# Redesigning a small binder against an AraC family regulator

The target is an AraC family transcriptional regulator from Rhodospirillales, and the chain shown may be one domain of it.

Target sequence: MIGAVTTHSLFLDPALAGGMPDRCQVVGLSPFIRTLVARAVDVPADYDPDSHDGAVMALVRYEMLHLPAQPLTVPFPASPALAERCRRFLQRPLVHETIEHWCDGLGISRRAFTRQFRRETGLSFLEWRQRACLAAALPRLVAGEPVTSVAIDLGYDNPAAFTAMFKRVLGSSPRAYLKGSA

Starting binder: MKRLRIVEEESKTLEELIETVKRQGKIAKKEGTLLFIIITDGDDTFAAIASKPSLVKKFVKELIEKIRAEFGEQ

Here is the predicted structure of the unmutated complex.
Amino acid sequence: MIGAVTTHSLFLDPALAGGMPDRCQVVGLSPFIRTLVARAVDVPADYDPDSHDGAVMALVRYEMLHLPAQPLTVPFPASPALAERCRRFLQRPLVHETIEHWCDGLGISRRAFTRQFRRETGLSFLEWRQRACLAAALPRLVAGEPVTSVAIDLGYDNPAAFTAMFKRVLGSSPRAYLKGSA
Amino acid sequence: MKRLRIVEEESKTLEELIETVKRQGKIAKKEGTLLFIIITDGDDTFAAIASKPSLVKKFVKELIEKIRAEFGEQ
Repeated sequence: MIGAVTTHSLFLDPALAGGMPDRCQVVGLSPFIRTLVARAVDVPADYDPDSHDGAVMALVRYEMLHLPAQPLTVPFPASPALAERCRRFLQRPLVHETIEHWCDGLGISRRAFTRQFRRETGLSFLEWRQRACLAAALPRLVAGEPVTSVAIDLGYDNPAAFTAMFKRVLGSSPRAYLKGSA
Repeated sequence: MKRLRIVEEESKTLEELIETVKRQGKIAKKEGTLLFIIITDGDDTFAAIASKPSLVKKFVKELIEKIRAEFGEQ
């Protein structure tokens, strides 16, 4: 038993998604987006696009398509034990550091950790870890360090894996991102 | 408009949740639609998106791995 878990499955015509990068992504949702989706469930399938219901559905579409465009943030949990563990990770980030290792050190179950971490940061541990690694990588890349050296220090097996993750999270390759930020 | 459609379901077991994700993936692939799934467990909510119909198979696989990590028993 996992308790009562609700899924909302949204099916969107690709014509309405235009220009979206190729990806699969898991994100936390703000209270605003959660409220918006809860309202949208009540909208009938044959809604009038020019009505209030139509505006709700258009906003749902817009918010879902732009979730990955949020700026890079590395939110810290409020719990002192979790926050200290996060600070230690940032001193030497390793992309493959396991959730089990963190749970052992904190003396809590994987399920309790996952729920608490997401509640307090808005991100899963895996999402947070990726963002933390990127936050550590960006200053080094801006300073001109080779992508290969940065990727190795973060624990990636090869630069292609780092580049794929970088593009997935930030929306562009490291080379393109640095040109846009210069 | 039938261009954006939302389906709500409840699951009480890990197997039910996984089966729901697999079923919605098959529907999205058949219909040629993008798929966005929001999973709510009390106050905890996360979402996953497949940005093209061609990515639905990869999306389903990755989301199931996430679901097992989030909801698997200790």

Every structure and every verdict on binding below was computed, not measured in a laboratory.

## Step 1: Q24->L and A48->L

The starting design was the first running best. Q24, in the binder's first helix, lay against S9 and F11 of the target. A48, in the binder's third strand, touched target residue V26.

With Q24->L and A48->L, the binder was predicted to hold the target just as firmly, and the running best stayed as it was. Both leucines met the same target residues as the side chains they replaced. Q24->L gave up a polar group without a visible penalty, perhaps because F11 of the target is itself greasy and suits either side chain.

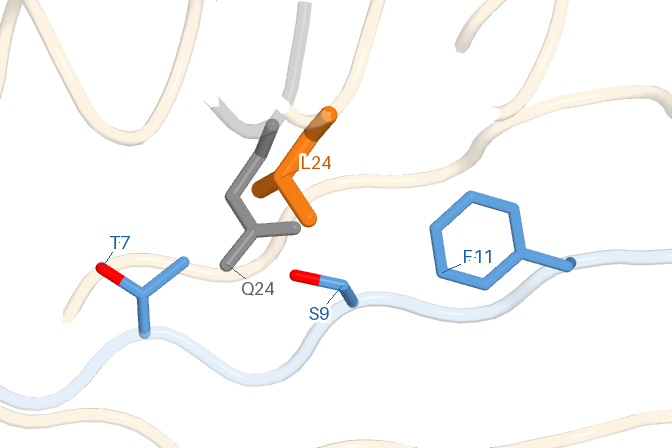
Close-up of Q24->L in the binder, with the old side chain in gray, the new one in orange and target residues T7, S9 and F11 in blue. Throughout, dashed lines are the polar contacts of just the one model drawn; the description keeps to bonds found in a majority of the models.

## Step 2: L17->Y and A47->L

L17, in the binder's first helix, sat against I2 and V5 of the target. A47, in the third strand, paired backbone to backbone with target residue V27 and touched L29.

Here's my read on L17->Y with A47->L: probably a loss in predicted affinity, so neither change was kept. Y17 kept its old neighbors and added T7 of the target, while L47 kept the backbone pairing and reached V27, L29 and L67. More contact did not mean a better score for the design, and the contacts don't explain why. Nor can the loss be pinned on one change.

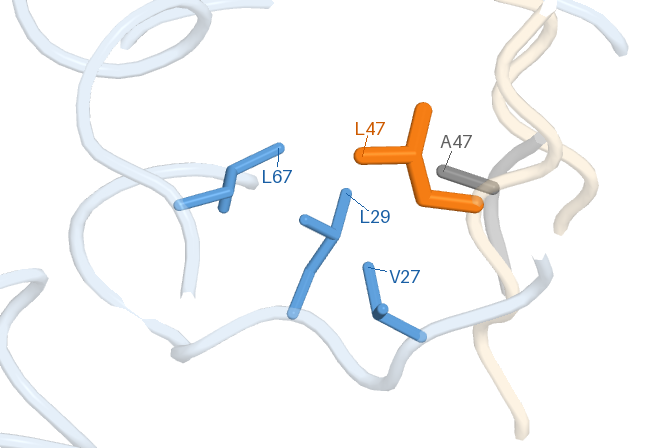
Close-up of A47->L in the binder, with target residues V27, L29 and L67.

## Step 3: V7->T and F36->Y

V7, in the binder's first strand, was held by backbone pairing with S9 of the target. F36, in the second strand, paired through its backbone with target residue L10, and its ring lay against L10, M64 and L67.

Regarding the target, the V7->T and F36->Y variant was, by prediction, as good a binder as the running best, which therefore did not change. Both backbone pairings survived. Y36 stayed against L10 and M64 but exchanged L67 for M20. Tyrosine keeps the aromatic ring of phenylalanine, which may be why so little shifted.

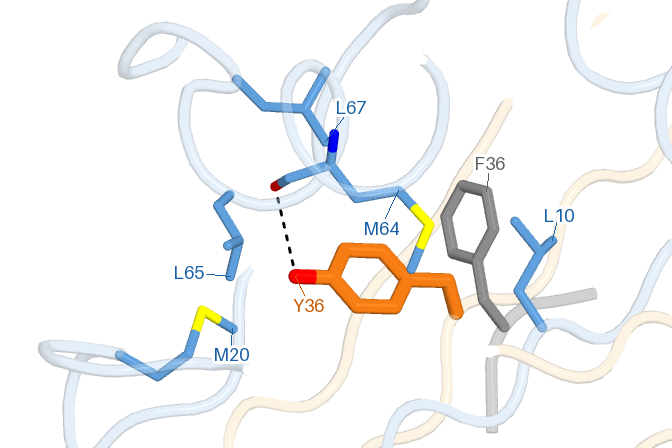
Close-up of F36->Y in the binder, with target residues L10, M20, M64, L65 and L67.

## Step 4: R5->Y and K66->N

R5, in the binder's first strand, paired backbone to backbone with F11 of the target and also lay against it. K66, in the second helix, touched target residue V26 and hydrogen-bonded to S124, but sat close to R118, which carries the same positive charge.

With R5->Y and K66->N, the binder was expected to hold the target just as firmly, and the running best was left alone. Y5 kept everything R5 had done. N66 still met V26 but lost the hydrogen bond to S124. It also removed the clash of like charges with R118, and the two effects may have canceled.

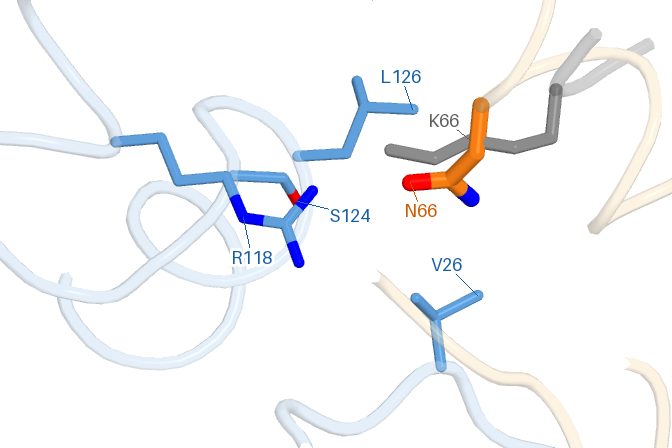
Close-up of K66->N in the binder, with target residues V26, R118, S124 and L126.

## Step 5: K2->P and F36->L

K2, in the loop before the binder's first strand, had no steady contact with the target. F36 was still the phenylalanine described in step 3, paired with target residue L10 and lying against L10, M64 and L67.

Here's my read on K2->P with F36->L: probably a gain in predicted affinity. Both changes were carried forward into a new running best. P2 now touched D13, A15 and L16 of the target, and L36 kept all the contacts of the ring it replaced. The gain came even though binder residue D41 lost its salt bridges to R111 and R115. A plausible reason is the new contact made by P2, but the two changes came together and the credit can't be divided.

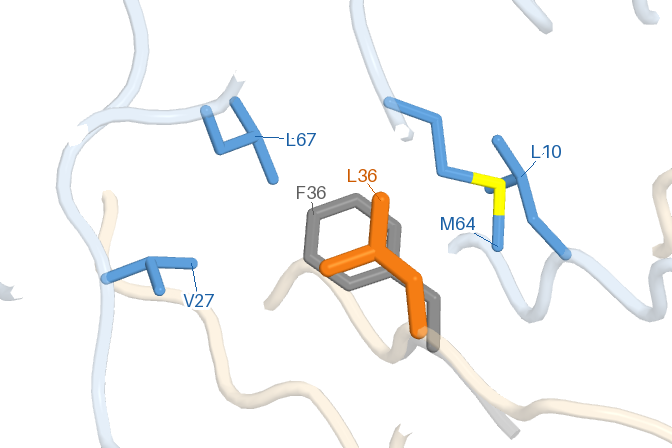
Close-up of F36->L in the binder, with target residues L10, V27, M64 and L67.

## Step 6: I39->V and K66->R

I39, in the binder's second strand, made only light contact with V5, T6 and T7 of the target. K66, in the second helix, rested against target residue V26.

Regarding the target, the I39->V and K66->R variant was, as modelled, as good a binder as the running best, and the changes were not adopted. V39 kept the same faint contacts, and R66 had a looser hold on V26. Both swaps preserve character, one greasy for greasy and the other positive for positive, which probably explains the small effect.

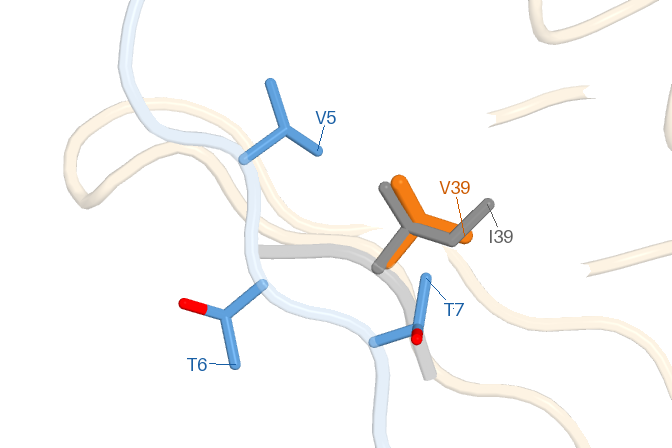
Close-up of I39->V, with the old binder laid onto the new pose and target residues V5, T6 and T7.

## Step 7: A48->E and K61->R

A48, in the binder's third strand, only grazed Q25, V26 and V27 of the target. K61, in the second helix, had no steady contact with it.

With A48->E and K61->R, the binder was predicted to hold the target just as firmly, so the running best stood. E48 lay against Q25 and formed a salt bridge with target residue R168, while R61 still touched nothing steadily. The new pairing of opposite charges brought no visible benefit, perhaps because a charge exposed to water gains little from such a partner.

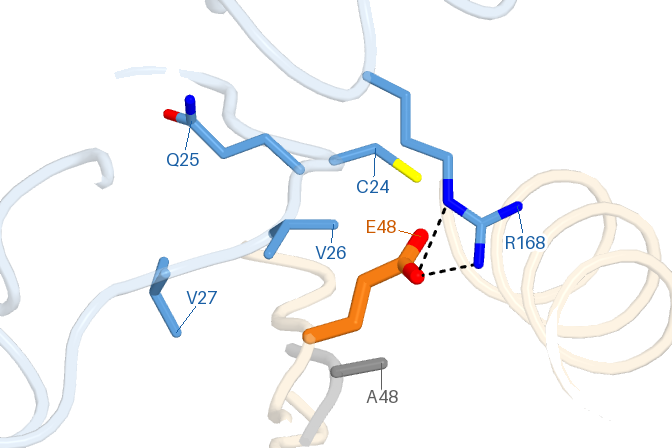
Close-up of A48->E in the binder, with target residues C24, Q25, V26, V27 and R168.

## Step 8: Q24->R and A47->P

Q24, in the binder's first helix, lay against S9 and F11 of the target. A47, in the third strand, paired backbone to backbone with target residue V27 and touched L29.

Here's my read on Q24->R with A47->P: probably a loss in predicted affinity, and both changes were dropped. R24 kept its neighbors and gained a hydrogen bond to S9. P47 lost both the backbone pairing with V27 and the contact with L29. Proline is a poor fit for strand pairing, so it is the likelier culprit, though this step did not test it alone.

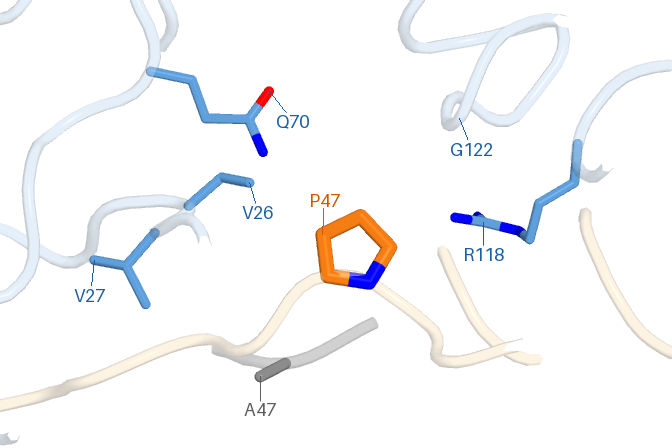
Close-up of A47->P, with the old binder laid onto the new pose and target residues V26, V27, Q70, R118 and G122.

## Step 9: R5->Y and L36->Q

R5, in the binder's first strand, paired with F11 of the target and lay against it. L36, in the second strand, paired with target residue L10 and sat among L10, M64 and L67.

Regarding the target, the R5->Y and L36->Q variant was, by prediction, a worse binder than the running best, which stayed in place. Y5 kept its hold on F11 and added A45. Q36 kept the backbone pairing but exchanged L67 for M20, and P2 of the binder left D13, A15 and L16. A polar glutamine among greasy target side chains is a likely cost. R5->Y had also been part of the neutral pair in step 4.

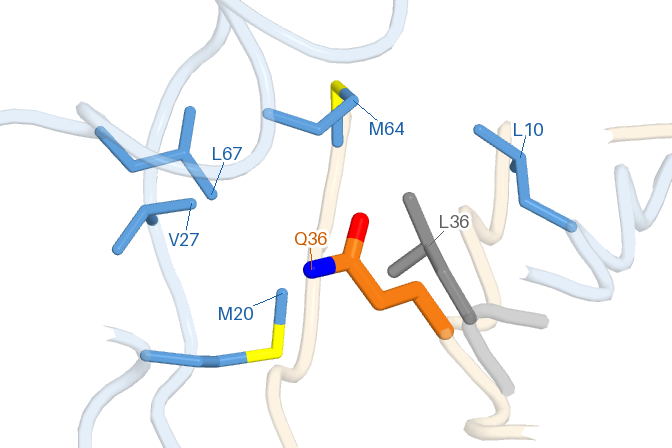
Close-up of L36->Q in the binder, with target residues L10, M20, V27, M64 and L67.

## Step 10: A48->M and I49->L

These neighbors sit in the binder's third strand. A48 only grazed Q25, V26 and V27 of the target. I49 paired backbone to backbone with target residue Q25 and lay against M20, R23 and V27.

With A48->M and I49->L, the binder was predicted to hold the target more firmly, and the pair became part of a new running best. M48 now rested against C24, Q25 and V26. L49 kept its backbone pairing and its contacts with R23 and V27 but let go of M20. The longer side chain of M48 covers more of the target than alanine could, which may account for the gain. Still, L49 arrived with it, and the leucine tried at position 48 in step 1 had brought no advantage.

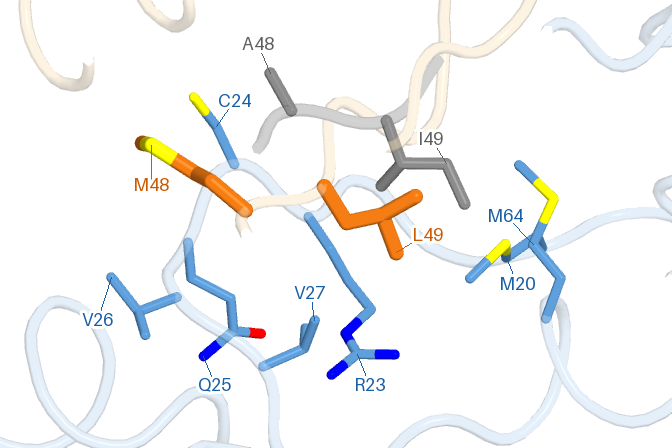
Close-up of I49->L and A48->M in the binder, with target residues M20, R23, C24, Q25, V26, V27 and M64.

## Step 11: I6->L and L36->I

I6, in the binder's first strand, lay against L10, A40 and M57 of the target. L36, in the second strand, paired with target residue L10 and touched L10, M64 and L67.

Here's my read on I6->L with L36->I: probably a loss in predicted affinity, so the running best kept its original pair. L6 held on to L10 but exchanged A40 and M57 for V41. I36 kept the backbone pairing but lost L67. All four side chains are greasy and similar in size, so shape probably matters here, though the step does not show at which position.

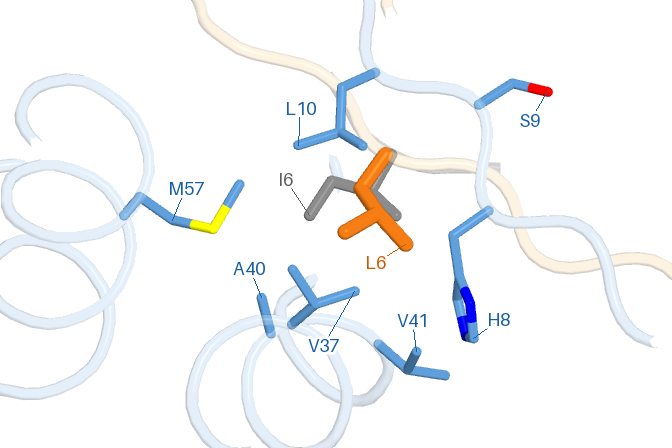
Close-up of I6->L in the binder, with target residues H8, S9, L10, V37, A40, V41 and M57.

## Step 12: M48->E and K66->R

M48, in the binder's third strand, rested against C24, Q25 and V26 of the target. K66, in the second helix, touched target residue V26.

Regarding the target, the M48->E and K66->R variant was, as modelled, a worse binder than the running best, and it was set aside. E48 kept only Q25 and formed a salt bridge with R168. R66 formed one with E127 but lay close to the like charges of R118 and R168. The new salt bridges apparently did not repay the greasy contact lost with M48. K66->R had been in a neutral pair in step 6, but its share here is unresolved.

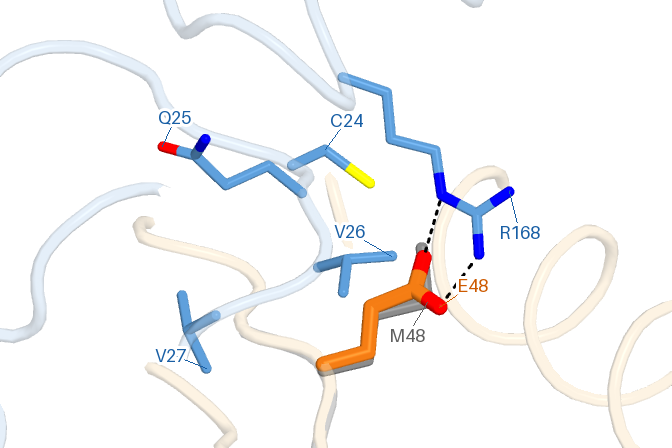
Close-up of M48->E, with the old binder laid onto the new pose and target residues C24, Q25, V26, V27 and R168.

## Step 13: E9->Y and F59->E

E9, in the binder's first strand, paired backbone to backbone with T7 of the target. F59, in the second helix, only brushed target residue C24.

With E9->Y and F59->E, the binder was predicted to hold the target far less firmly, and the running best was unchanged. Yet Y9 kept the pairing with T7, and E59 met C24 more fully than F59 had. A few contacts elsewhere disappeared, including those from M48 to Q25 and from L49 to V27, but they hardly explain so large a drop. Which change did the harm remains open.

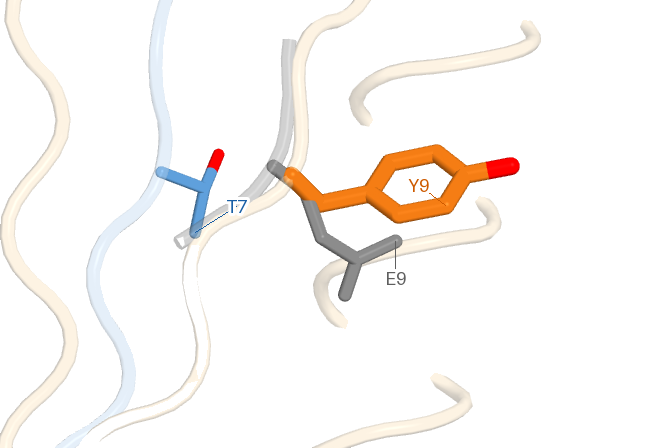
Close-up of E9->Y, with the old binder laid onto the new pose and target residue T7.

## Step 14: V7->L and E8->L

V7, in the binder's first strand, paired backbone to backbone with S9 of the target. Its neighbor E8 hydrogen-bonded to target residue H8 and lay against T6, H8 and V41.

Here's my read on V7->L with E8->L: probably no real difference in predicted affinity, and the running best was kept. L7 retained the pairing and added contact with F11. L8 still met H8 and V41 but lost T6 and the hydrogen bond. The added greasy contact may have offset the lost polar one.

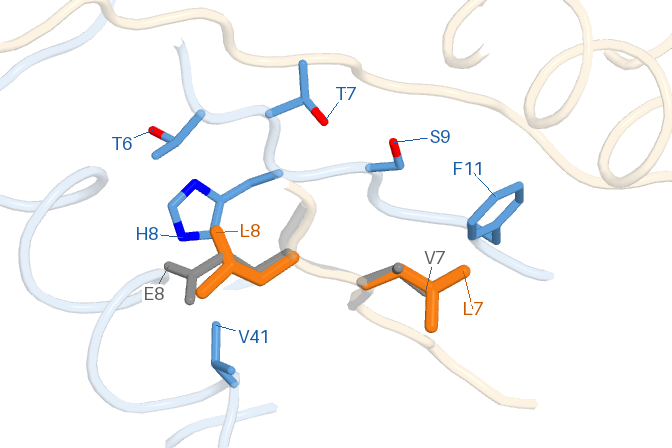
Close-up of E8->L and V7->L, with the old binder laid onto the new pose and target residues T6, T7, H8, S9, F11 and V41.

## Step 15: L34->I and L36->N

Both residues sit in the binder's second strand. L34 paired with L12 of the target and lay against L12, P14 and A17. L36 paired with target residue L10 and touched L10, M64 and L67.

Regarding the target, the L34->I and L36->N variant was, by prediction, a worse binder than the running best, and neither change was carried forward. I34 reproduced every contact of L34. N36 kept its backbone pairing, but its side chain met only M64. Asparagine is polar and shorter than leucine, a likely handicap in this greasy spot.

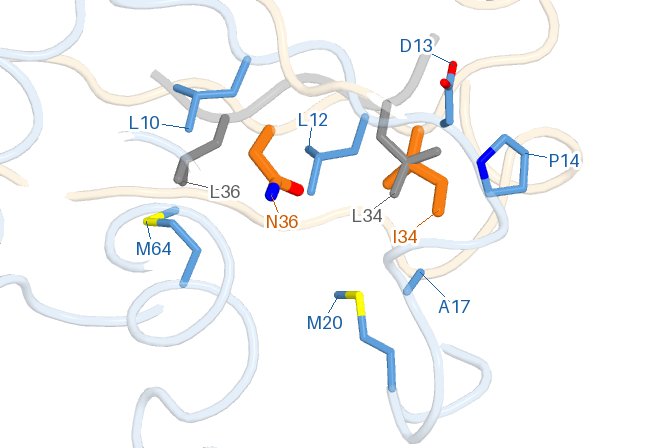
Close-up of L34->I and L36->N in the binder, with target residues L10, L12, D13, P14, A17, M20 and M64.

## The final design

The overall best was the design from step 10, which carries K2->P, F36->L, A48->M and I49->L. It was predicted to bind far better than the starting design.

Final binder: MPRLRIVEEESKTLEELIETVKRQGKIAKKEGTLLLIIITDGDDTFAMLASKPSLVKKFVKELIEKIRAEFGEQ

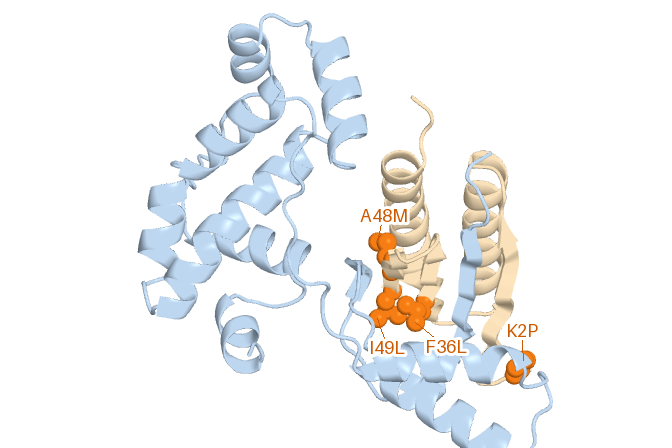
The whole final complex, with the target in pale blue, the binder in pale orange and the side chains that differ from the start as orange spheres.

## What this target wants from a binder

The predictions favor a binder whose strands pair with the target's backbone and whose greasy side chains fill the spaces between. R5, V7 and E9 pair with F11, S9 and T7 of the target, L34 and L36 with L12 and L10, and A47 and L49 with V27 and Q25.

Position 36 gives the clearest lesson. It faces L10, M64 and L67 of the target and favors leucine. Tyrosine did no better than phenylalanine, while glutamine, asparagine and isoleucine each appeared in a losing pair. Polar side chains are best avoided there.

At position 48, methionine is favored beside L49, though the two were never separated. Leucine and glutamate did no better than alanine, and glutamate in place of methionine was part of a losing pair. A new salt bridge is no guarantee of a gain.

Alanine is the safe choice at position 47, since leucine and proline both came with losses. Proline at position 2 belonged to a winning pair and brought new contacts, but its own share is unknown.

Other positions look more forgiving. Threonine or leucine at 7, leucine at 8 or 24, valine at 39 and asparagine at 66 all appeared in neutral pairs. The pair E9->Y and F59->E is the one to avoid most firmly, even though the contacts don't show why.